# Side-chain swaps in a nanobody against glutaredoxin-like protein C5orf63 homolog

The target was the glutaredoxin-like protein C5orf63 homolog.

Target sequence: MLWFQGKSLQIAKSSFGLLRNLSASNRALPVLTLFTKAPCPLCDEAKEVLQPYKDRFILQEVDITLPENSTWYERYKFDIPVFHLNGQFLMMHRVNTSKLEKQLRKLEQQVLATN

Starting nanobody sequence: EVQLLESGGGEVQPGGSLRLSCAASGFTLSTYIASWYRQAPGKQREWVSTINQEGDTSYAESVKGRFTISRDNAKNTLYLQMSSLRAEDTAVYYCAAMWVPSGDIIVSPESYTTYWGQGTLVTVKP

None of these nanobodies was made or assayed; all structures and binding effects were predicted.

## 1. P109R

The first swap, P109R, fell in the nanobody's CDR3 loop (numbering is sequential), where proline rested against target helix residues T71 and W72. As a result of P109R, much of the predicted affinity was lost. The variant could not be placed reliably on the target, perhaps because long, charged arginine was a poor substitute for a compact ring. The starting design remained the parent sequence, the base for the next swap.

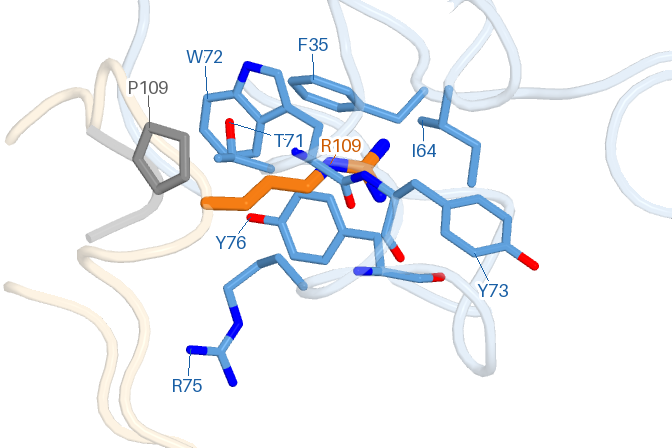
P109R laid onto the earlier pose near target T71, W72 and R75, with the old side chain gray, the new one orange and target residues blue. Dashes in these pictures mark polar contacts in a single prediction; only those that persist from model to model count as bonds in the text.

## 2. G103D, I105D and Y112S

This variant combined three CDR3 swaps: G103D, I105D and Y112S. G103 and I105 had only grazed target Q88, whereas Y112 lay against target W72 and R75 and hydrogen-bonded to R75, Y76 and H84. The variant was predicted to bind better and became the parent sequence.

D103 formed a backbone hydrogen bond with target Q88, D105 brushed target G87 and Q88, and S112 held only target R75. Nanobody T50, I106 and V107 gained packing against target H93, G87 and W72, respectively. Removing the bulky tyrosine may have let the loop settle closer, but no single swap could be credited.

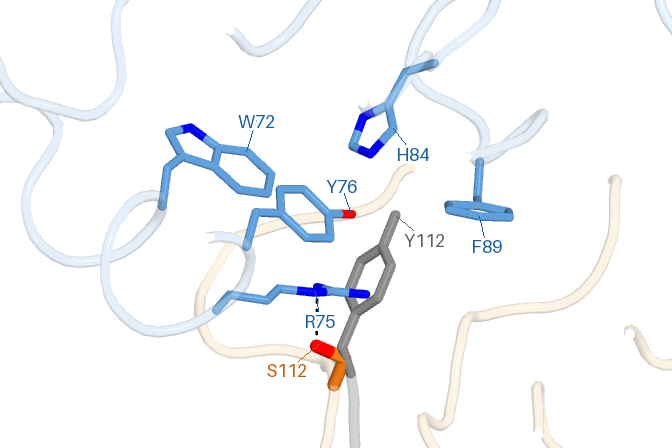
Y112S with target W72, R75, Y76, H84 and F89.

## 3. S112I

S112I replaced the serine that touched and hydrogen-bonded to target R75. For binding to the target, the prediction was strongly unfavorable. The pose shifted, and I112 met target F89 instead. Nanobody E54 lost its salt bridge to target K99, while T50 and M98 lost their packing against target H93 and Y76. The loop apparently could not house the branched side chain in its existing pose, and the parent sequence was kept.

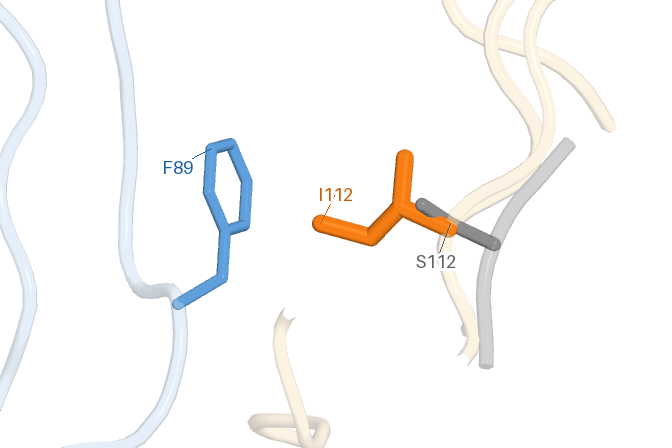
S112I with target F89, the old binder laid onto the new pose.

## 4. S108T

S108T added a methyl group to a CDR3 serine that shared a backbone hydrogen bond with target R75. When binding was modelled, this variant bound more strongly than the parent sequence, which it replaced. T108 lacked that bond and only skimmed target W72, but nanobody D56 gained a hydrogen bond to target N96. The benefit was probably indirect, with branched threonine adjusting the loop's shape.

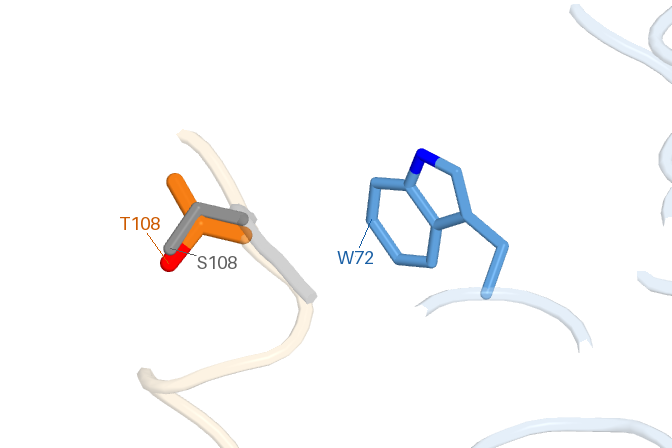
S108T beside target W72.

## 5. D105I

D105I restored the original isoleucine where aspartate lightly touched target G87 and Q88. The variant's predicted engagement with the target remained steady. I105 made the same faint contacts, though nanobody T50 lost its packing against target H93. This suggested that I105D had contributed little to variant 2. The parent sequence kept D105.

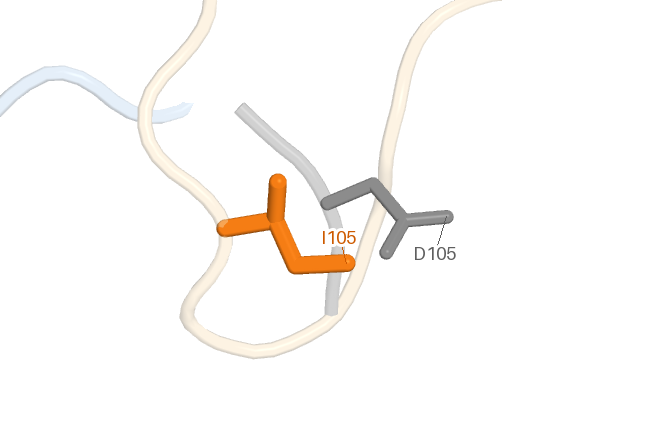
D105I, with no target residue close enough to be drawn.

## 6. S112I

S112I was now made alongside T108, replacing a serine that held target R75 through backbone and side-chain hydrogen bonds. The computed effect was favorable for binding, and the variant became the parent sequence.

I112 nestled against target R75 and Y76, although the bond between nanobody D56 and target N96 disappeared. Nonpolar contact with the arginine's carbon chain and the tyrosine ring plausibly outweighed the lost hydrogen bonds. Only S108T separated this variant from variant 3, so the value of isoleucine depended on a neighbor in the loop.

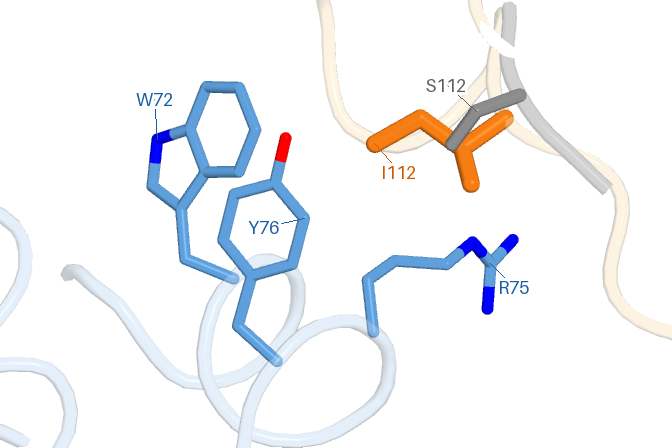
S112I with target W72, R75 and Y76.

## 7. P109F

P109F replaced the proline that lay against target T71 and W72 and shared a backbone hydrogen bond with R75. As a result, predicted affinity was lost, and proline stayed. F109 kept all these contacts, so they did not explain the decline. Proline's restraint of the backbone may have been what mattered.

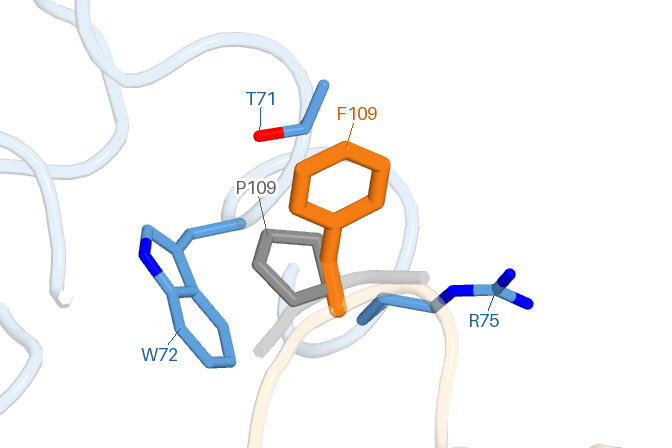
P109F with target T71, W72 and R75.

## 8. D105S

D105S removed the charge from a residue in marginal contact with target G87 and Q88. The variant was expected to bind about as well as the parent sequence and was not carried forward. Serine sat just as loosely, which probably explained why acidic, nonpolar and small polar side chains all served here.

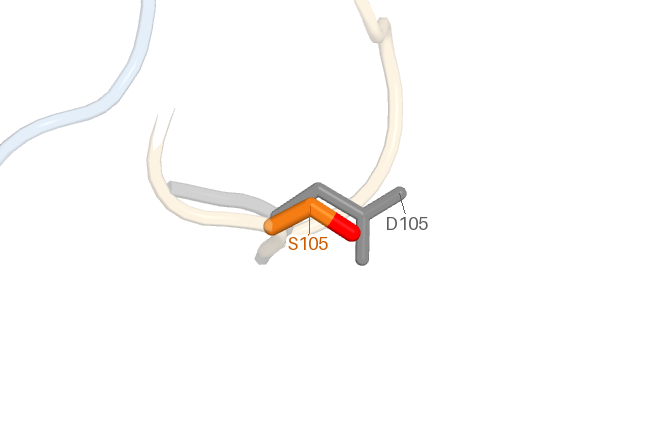
D105S, with no target residue near enough to appear.

## 9. D104N

D104N put an amide in place of a CDR3 carboxylate at the fringe of target Q88. The swap had no appreciable predicted effect on binding, and D104 stayed. Asparagine made the same slight contact, suggesting that the charge was unimportant.

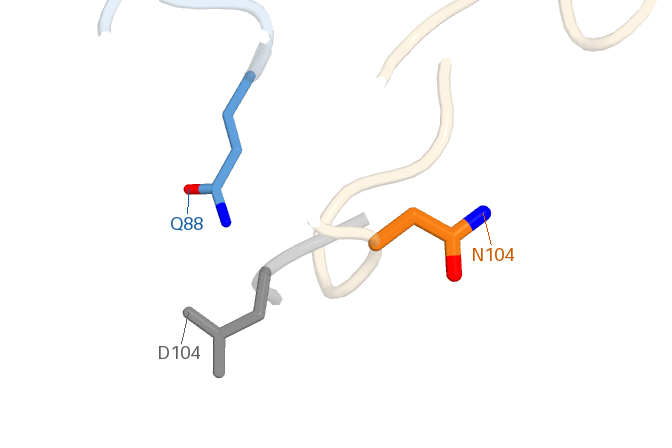
D104N beside target Q88.

## 10. D56S

D56S shortened a CDR2 residue that now only grazed target N96. When binding was computed, the variant bound about as strongly as the parent sequence, which was retained. Serine had no lasting contact with the target, so the aspartate had probably contributed little.

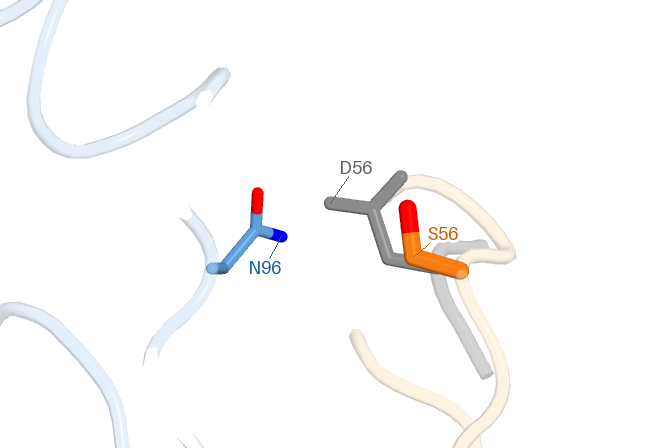
D56S near target N96.

## 11. D56Y

D56Y placed an aromatic ring where the same aspartate brushed target N96. Modelled engagement with the target held steady, and D56 again stayed. Tyrosine did lean against that asparagine, but covering a polar side chain presumably offered little reward.

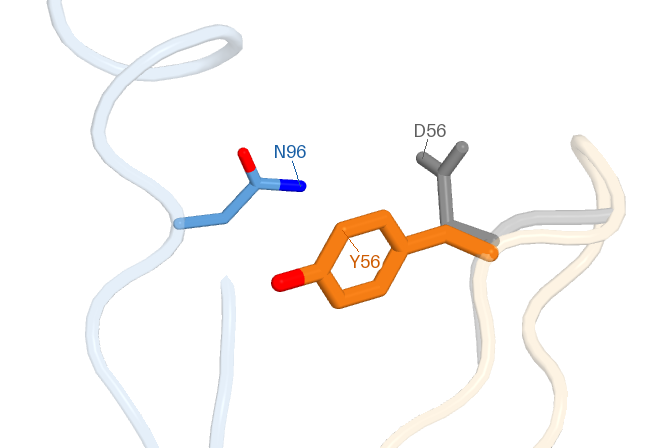
D56Y with target N96.

## 12. V107W

V107W enlarged a CDR3 valine tucked among target W72, H84, Q88 and F89, its backbone hydrogen-bonded to that of target G87. The predicted effect was highly unfavorable for binding, and valine was kept.

Tryptophan preserved the backbone bond but packed only against target H84. New contacts from nanobody I33 to target M92, and from I112 to target W72, did not compensate. The indole was probably too large for a hollow that valine filled well.

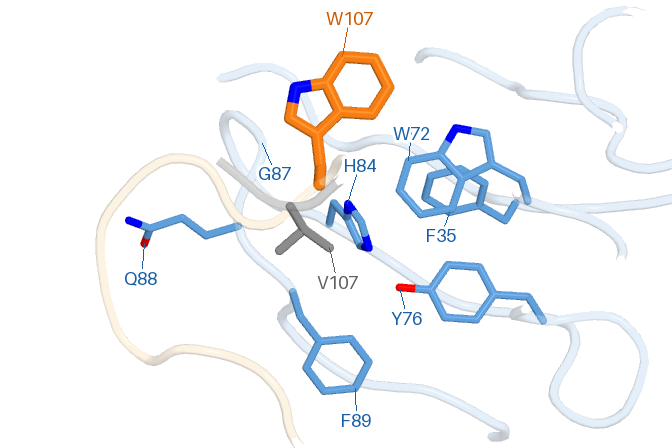
V107W among target W72, H84, G87, Q88 and F89.

## 13. S35R, D56F and P109Q

This variant joined S35R in CDR1 with D56F and P109Q. S35 and D56 had lightly touched target H93 and N96, respectively, while P109 engaged target T71, W72 and R75. As a result of the three swaps, predicted affinity fell sharply, and the parent sequence stood. No dependable binding arrangement emerged. Losing proline was a plausible cause, given variants 1 and 7, but the other swaps could not be excluded.

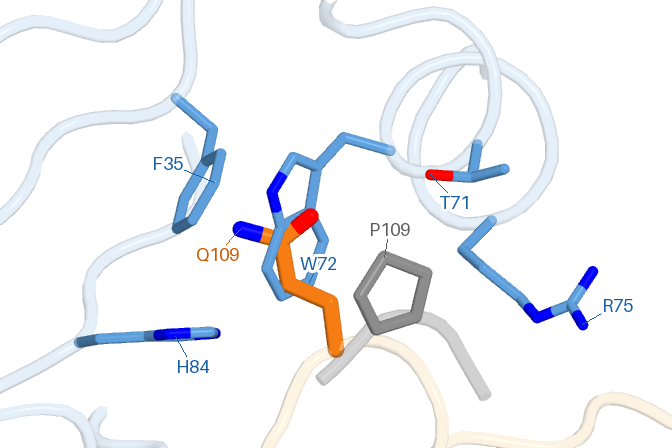
P109Q laid onto the earlier pose, near target T71, W72 and R75.

## 14. D104A

D104A trimmed the aspartate that skimmed target Q88. The variant was predicted to bind about as well and was not adopted. A104 formed a backbone hydrogen bond with target Q88 without evident benefit. As with asparagine, side-chain identity seemed to matter little here.

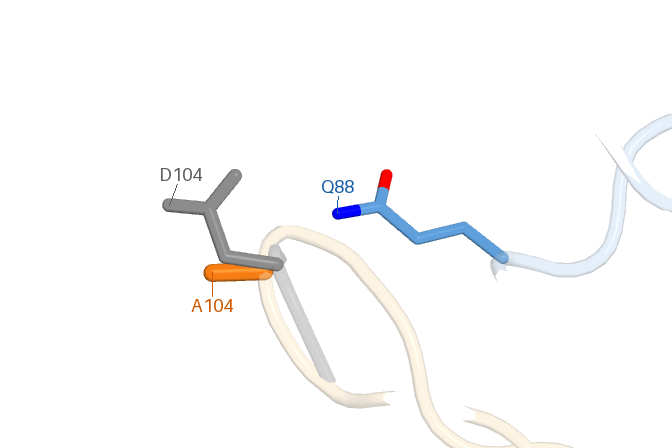
D104A beside target Q88.

## 15. T50S

T50S removed a methyl group from a CDR2 threonine that both pressed against and hydrogen-bonded to target H93. For target binding, the prediction was neutral, and T50 stayed. Serine lost the packing but kept the bond, suggesting that the hydroxyl was sufficient.

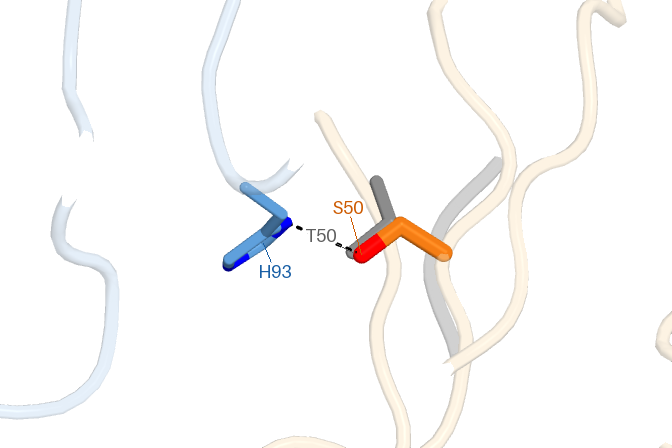
T50S with target H93.

## The final design

Variant 6 was the best overall and was predicted to bind far better than the starting design, from which it differed by G103D, I105D, S108T and Y112I.

Final nanobody sequence: EVQLLESGGGEVQPGGSLRLSCAASGFTLSTYIASWYRQAPGKQREWVSTINQEGDTSYAESVKGRFTISRDNAKNTLYLQMSSLRAEDTAVYYCAAMWVPSDDDIVTPESITTYWGQGTLVTVKP

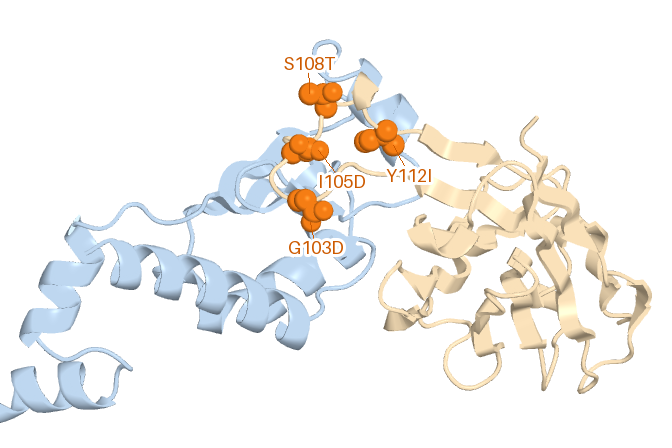
The final complex, with the target pale blue, the nanobody pale orange and side chains that differ from the start as orange spheres.

## What the predictions favored

The predictions favored compact, nonpolar CDR3 side chains against the target surface around W72, R75, Y76 and F89: valine at 107, proline at 109 and isoleucine at 112, the last only with threonine at 108. Nanobody positions 56, 104 and 105 tolerated every single swap tried, and either threonine or serine at 50 supplied a hydroxyl for target H93.

Other modelled contacts were never varied. Nanobody Y37, R45 and W116 gathered around target F78, and nanobody W47 held target H93. Nonpolar I33, M98 and V100 covered target Y76, F89 and M92, while acidic E54 and E61 paired with target K99 and R94.

The predictions argued against replacing the nanobody's P109, putting a bulky ring at 107, or assuming that a swap at 112 would act independently of the surrounding loop.